# Swapping residues in a minibinder for an archaeal arginine-tRNA ligase

A phenylalanine in a loop was the most distinctive residue of this site, which otherwise lay mostly along helices carrying leucines, alanines and charged side chains. The target was arginine-tRNA ligase from a Candidatus Bathyarchaeota archaeon, possibly just one domain of it.

Target sequence: MKESIAERISISAVRYAMLSVEAVKSTNFVWDRALNFEANSAPFINYAYTRGLGILKKLGKLERPTTFDRLNEPVEQNLILSLARFPETFARSAEELNPTLLCLYANQVAQRFHEFYEKSDISHLADEKLKLQRAALVEASSTVLKSVVSLLGFELAERM

Starting 64-residue minibinder: MKLTKEEQKEGNRLLEKIMKALNNPKAELPTDDELDRFVELAEKSGKKKLKYYAPGSADWFKQL

All structures and outcomes here were computed predictions, with nothing measured at the bench. Each mutant was built on the best design so far, the current lead, and compared with it. Swaps always refer to the binder.

## 1. D32E

Against the target, D32E made for a far better predicted binder. The starting design had no reliable placement, whereas this mutant settled into one. The contacts did not explain why: E32, in the binder's second helix, gained a methylene but sat near the target's E88, and like charges normally repel. D32E became the current lead.

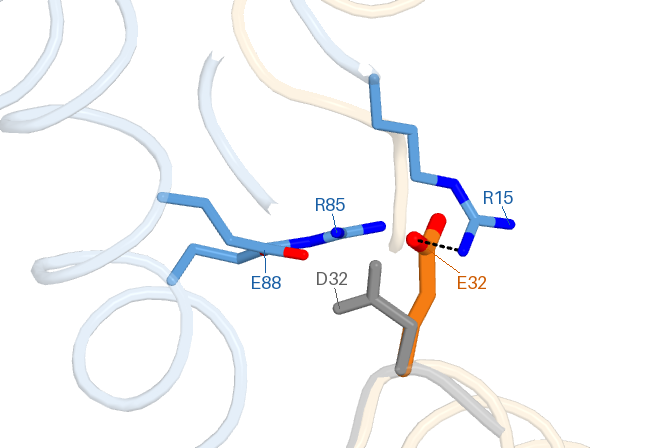
D32E near target R15, R85 and E88, with the old binder laid onto the new pose, the old side chain gray, the new one orange and target residues blue. Dashes in these pictures mark polar contacts in a single prediction; only those that persist from model to model count as bonds in the text.

## 2. N23L

The predicted verdict on N23L was strongly stabilizing for binding. In the binder's first helix, asparagine had only grazed target R64, A136, E139 and A140. Leucine nestled against these and the loop phenylalanine, F68, and a backbone hydrogen bond formed with R64. A nonpolar side chain probably suited the ring, the alanine methyls and the carbon stems of the charged residues. N23L was carried forward.

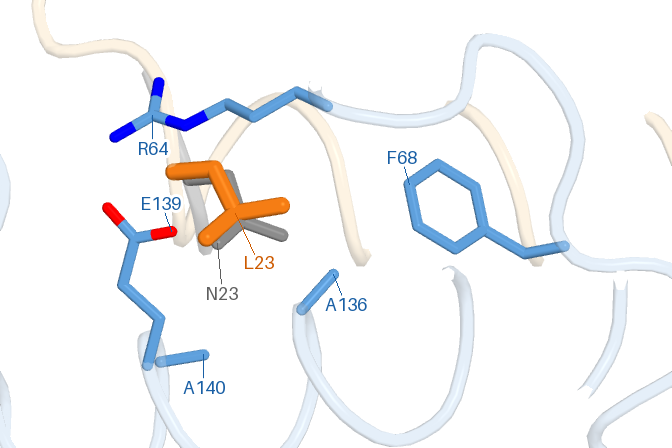
N23L with target R64, F68, A136, E139 and A140.

## 3. L15I

Carrying L15I, the modelled complex appeared far less stable than the current lead. This first-helix leucine had rested against target F68 and I80, while isoleucine only brushed them, along with L71 and Q77. The binder shifted, gaining a salt bridge from its D36 to target R85 but losing packing between its L23 and target A136. Isoleucine branches closer to the backbone, so shape may have mattered as much as hydrophobicity.

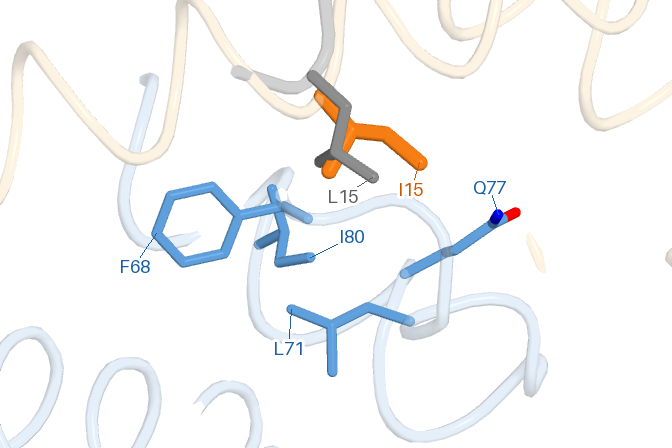
L15I with target F68, L71, Q77 and I80.

## 4. L23E

L23E gave a much worse predicted binder. Leucine had filled the patch around target F68, A136 and A140, and with glutamate the binder had no dependable pose. Target R64 might seem an inviting partner, but the carboxylate would also have faced nonpolar surface and the target's E139, a likely reason for the drop.

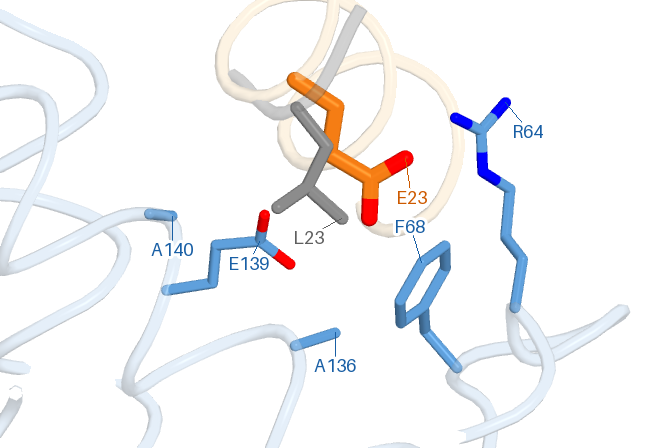
L23E with target R64, F68, A136, E139 and A140.

## 5. K20M + L23I

For K20M + L23I, the computed verdict was strongly destabilizing. In the first helix, M20 reached target F68, where lysine had only skimmed T66. I23 kept the backbone hydrogen bond to target R64 and the packing with R64 and F68, but lost A136, E139 and A140. Losing that side of the patch was a plausible cause, though neither swap was tested alone.

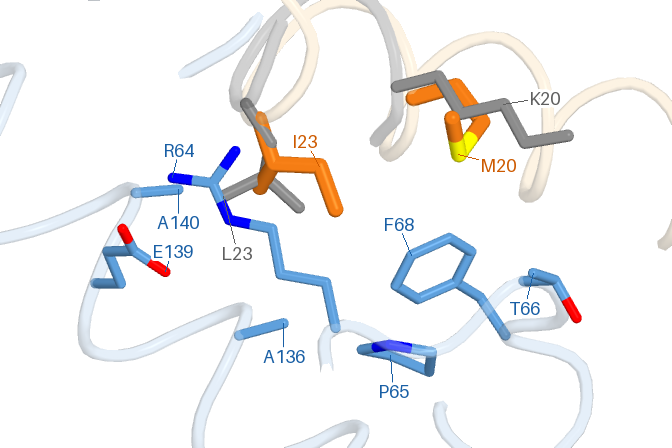
K20M + L23I with target R64, T66, F68, A136, E139 and A140.

## 6. M19W

With M19W, the predicted complex looked far less stable than the current lead. From the first helix, methionine had reached into a hydrophobic cluster of target F68, L71, I80, A136 and L137. The tryptophan mutant could not be placed reliably. A rigid indole was probably too bulky for a space that a slim, flexible chain had fitted.

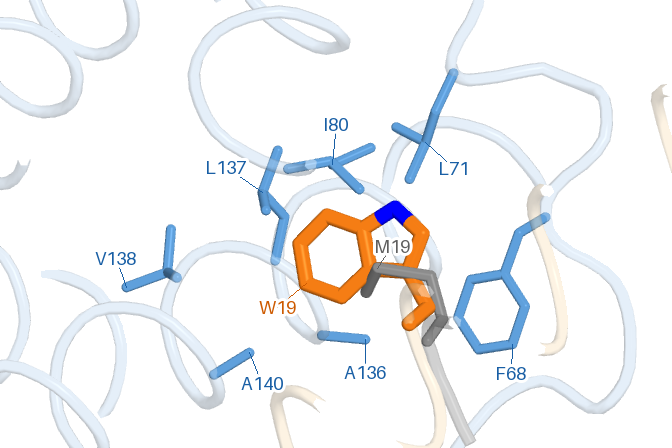
M19W laid onto the earlier design's pose, with target F68, L71, I80, A136 and L137.

## 7. W60F

W60F made for a worse binder in the prediction. Tryptophan, in the binder's third helix, had lain across target L101, L104 and Y105, while phenylalanine leaned on Q108 instead. The backbone hydrogen bond between binder P55 and target R92 also disappeared. The smaller ring apparently could not cover the same hydrophobic surface.

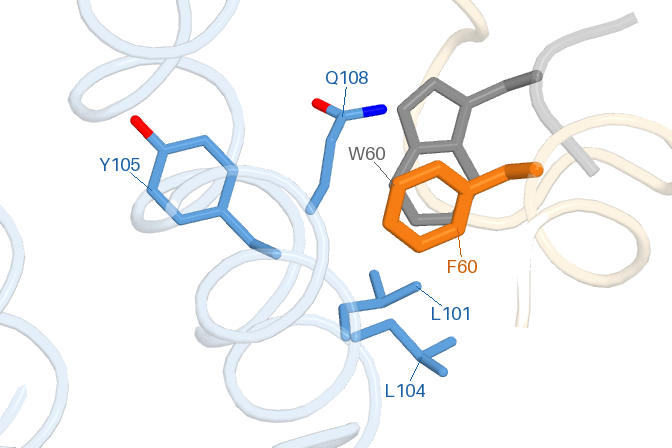
W60F with target L101, L104, Y105 and Q108.

## 8. M19R

M19R was predicted to be strongly destabilizing for binding. Methionine's contacts around target F68, I80 and L137 gave way to an uncertain pose. Arginine is flexible too, but burying its charge among nonpolar residues is costly. Together with the tryptophan result, this suggested that the position needed both modest bulk and nonpolar character.

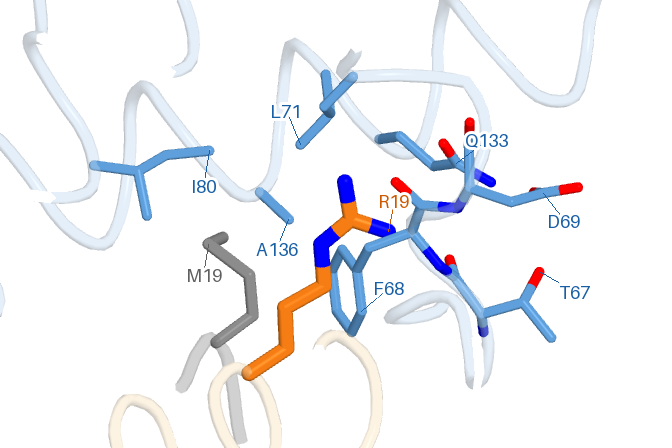
M19R laid onto the earlier design's pose, with target F68, D69, L71, I80 and A136.

## 9. L22I

Carrying L22I, the modelled complex appeared about as stable as the current lead. Isoleucine kept this first-helix position's contacts with target L83 and A140 and added A84, while binder E16 lost its packing on target F68. This spot seemed to accept either branching pattern, unlike position 15. The lead kept L22.

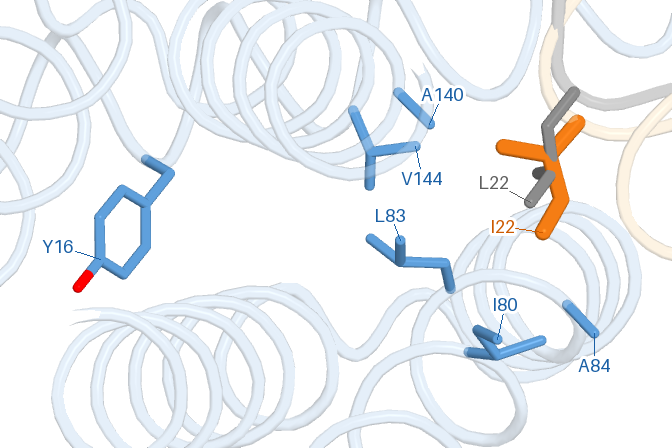
L22I with target I80, L83, A84, A140 and V144.

## 10. L15F + L35S

L15F + L35S produced a far worse predicted binder. L15 had sat against target F68 and I80, and second-helix L35 had only glanced off target A84. The mutant had no trustworthy pose. The ring may have crowded the interface, or serine, a poorer helix former, may have unsettled the binder, but the pair left this unresolved.

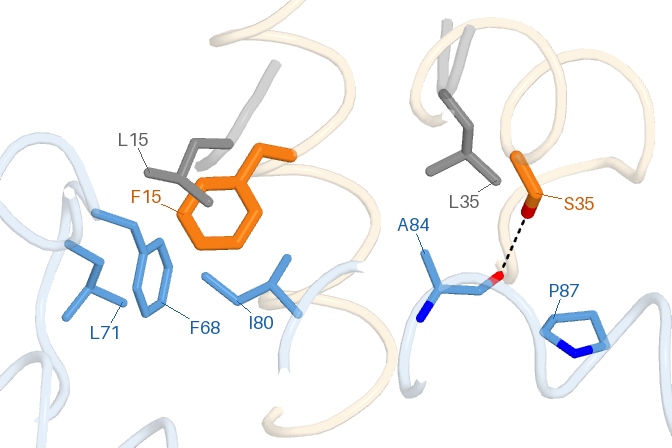
L15F + L35S with target F68, L71, I80, A84 and P87.

## 11. E16V + F38Y

The predicted verdict on E16V + F38Y was stabilizing for binding. In the first helix, glutamate had pressed against target T67 and F68, whereas valine only brushed these and T66. In the second, tyrosine kept phenylalanine's contact with target L81 but lost Q77. These lighter contacts did not explain the gain, and neither swap could take the credit alone. Both entered the current lead.

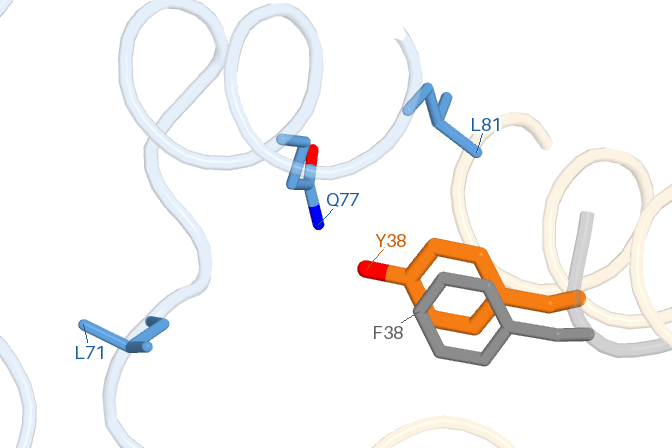
F38Y with target L71, Q77 and L81.

## 12. P55D + Q63Y

With P55D + Q63Y, the computed complex appeared far less stable than the current lead. The binder's loop proline had lain against target R85, E88 and T89, with a backbone hydrogen bond to R92, and third-helix Q63 had hydrogen-bonded to target R112. In the shifted pose, D55 merely grazed target R112 and Y63 target R33. Binder Y53 and W60 also lost hydrogen bonds. Removing proline's rigidity may have loosened the loop, though Q63Y could have contributed too.

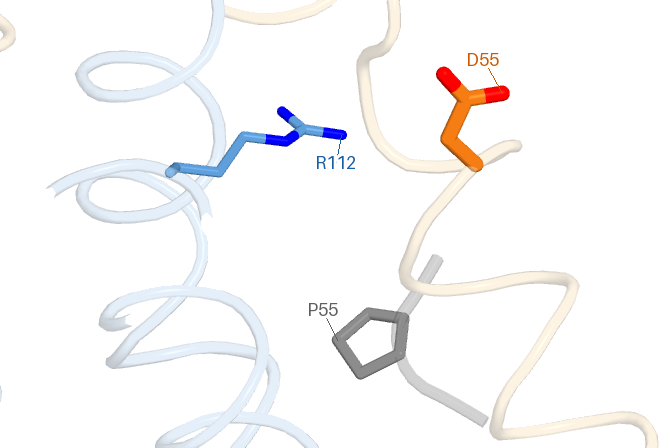
P55D with target R112, the old binder laid onto the new pose.

## 13. Y38I + A54W

Y38I + A54W made for a much worse predicted binder. Isoleucine kept only a light touch on target L81. In the binder's loop, tryptophan spread over target R85, E88 and R92, where alanine had just skimmed R85 and E88. The pose moved, however, and binder K51 lost its packing on target N78, while W60 lost its hydrogen bond to target Q108. Added contact at one spot apparently did not offset disruption elsewhere, whichever swap caused it.

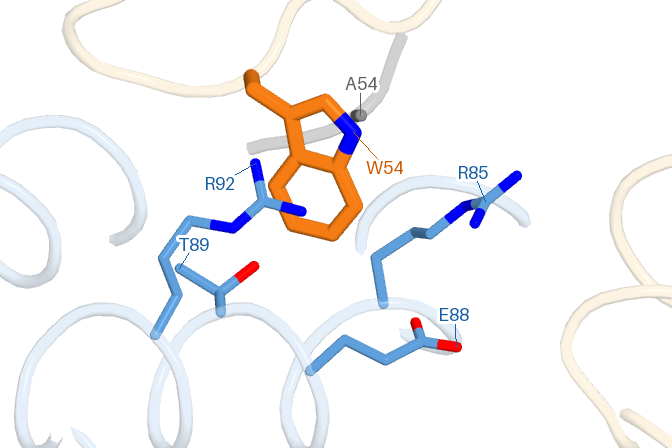
A54W with target R85, E88, T89 and R92.

## 14. Y52I + W60I

The computed verdict on Y52I + W60I was strongly destabilizing. The binder's loop tyrosine had covered target L81 and R85, and isoleucine found no lasting partner. W60 had spanned target L101, L104, Y105 and Q108, hydrogen-bonding to the last, while I60 retained only L104. A salt bridge from binder D36 to target R85 appeared, but probably could not replace two broad aromatic surfaces.

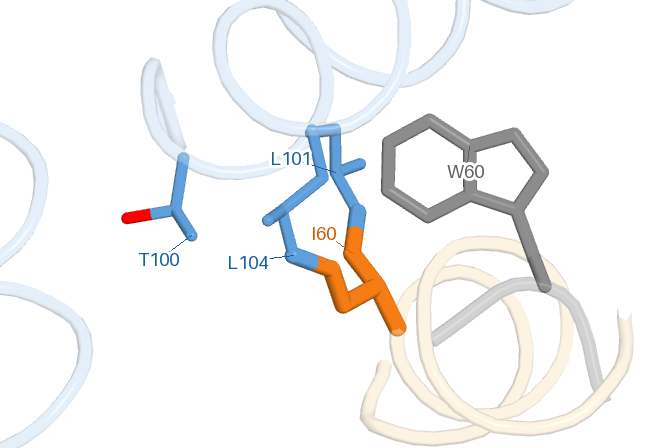
W60I with target T100, L101 and L104, the old binder laid onto the new pose.

## 15. Y38V + W60H

Carrying Y38V + W60H, the modelled complex looked far less stable than the current lead. Valine still met target L81, but histidine kept no steady contact in tryptophan's place. The binder shifted, and its L50, K51 and Y52 lost packing on target Q77, N78 and L81, respectively. A smaller, more polar ring at 60 was a likely contributor given W60F, although Y38V could not be cleared.

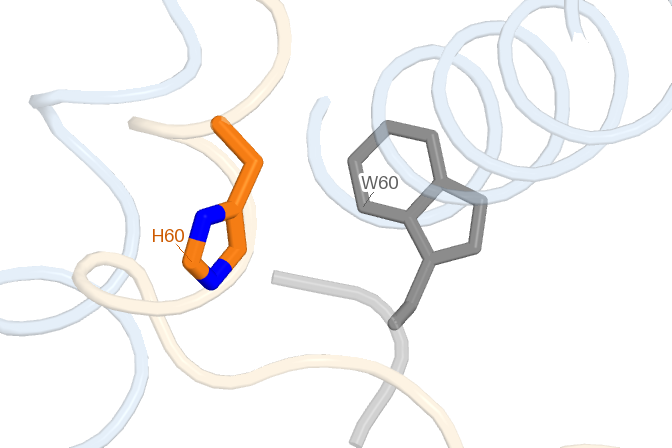
W60H, with the old binder laid onto the new pose and no target residue close enough to draw.

## 16. L50I

L50I gave a worse predicted binder. This loop leucine had touched target P74, Q77 and L81, and isoleucine lost P74. Neighbouring binder K51 also came off target N78, although binder N12 gained contact with target D69. Branching nearer the backbone may have shortened the side chain's reach and disturbed the loop.

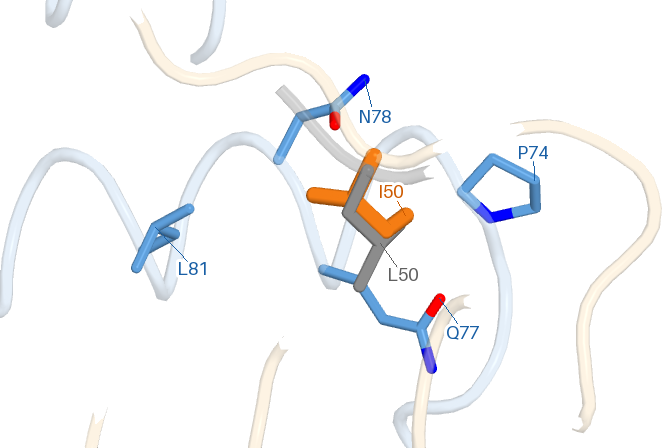
L50I with target P74, Q77, N78 and L81.

## 17. Q63R

Q63R was predicted to be destabilizing for binding. Glutamine had hydrogen-bonded to target R112, whereas arginine held no persistent contact. Hydrogen bonds from binder Y53's backbone to target R85 and from binder W60 to target Q108 also went. Replacing a neutral amide with a positive charge beside the target's arginine plausibly pushed this end away.

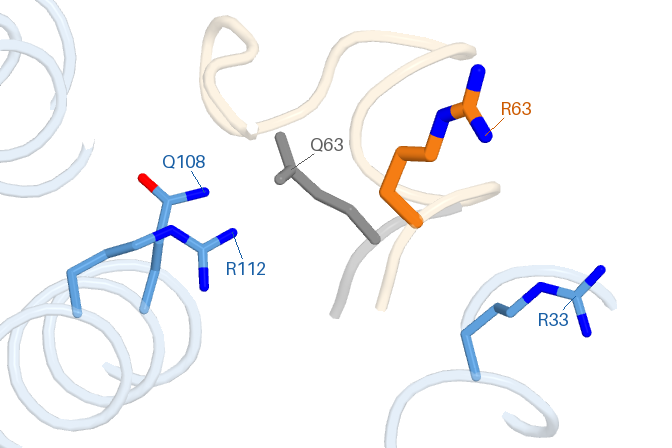
Q63R with target R33, Q108 and R112.

## What the predictions favor

The best design overall was mutant 11, carrying E16V + N23L + D32E + F38Y, with far better predicted binding than the start and a confidently modelled interface.

Final sequence: MKLTKEEQKEGNRLLVKIMKALLNPKAELPTEDELDRYVELAEKSGKKKLKYYAPGSADWFKQL

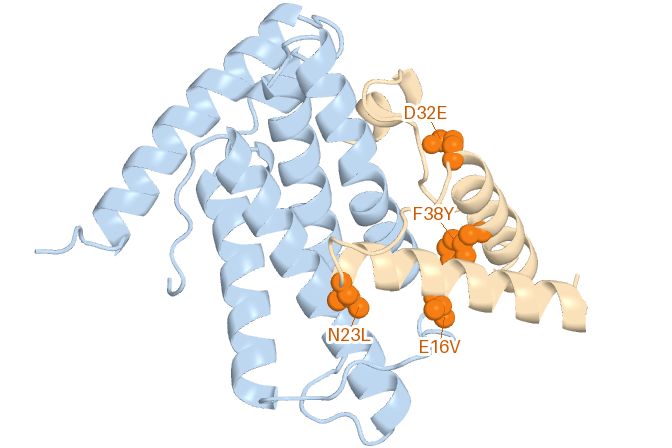
The final complex, with the target pale blue, the binder pale orange and side chains that differ from the start as orange spheres.

The predictions favored nonpolar side chains of the right shape around target F68, I80, A136 and A140: leucine at binder positions 15 and 23, and methionine at 19. Position 22 accepted leucine or isoleucine.

Along target P74 to R92, they favored leucine at binder position 50. The best design also held Y38, Y52 and P55 there, with backbone hydrogen bonds from the binder's loop, though these residues were only changed in paired swaps. Target L101, L104 and Y105 were best covered by tryptophan at binder position 60, and target R112 suited a neutral hydrogen-bonding partner, glutamine, at 63. E32 and the V16/Y38 pair were favored without a clear structural reason.

The predictions argued against charge at binder positions 19 and 23, a bulky ring at 19, isoleucine at 15 or 50, a smaller side chain at 60, and a positive charge facing target R112.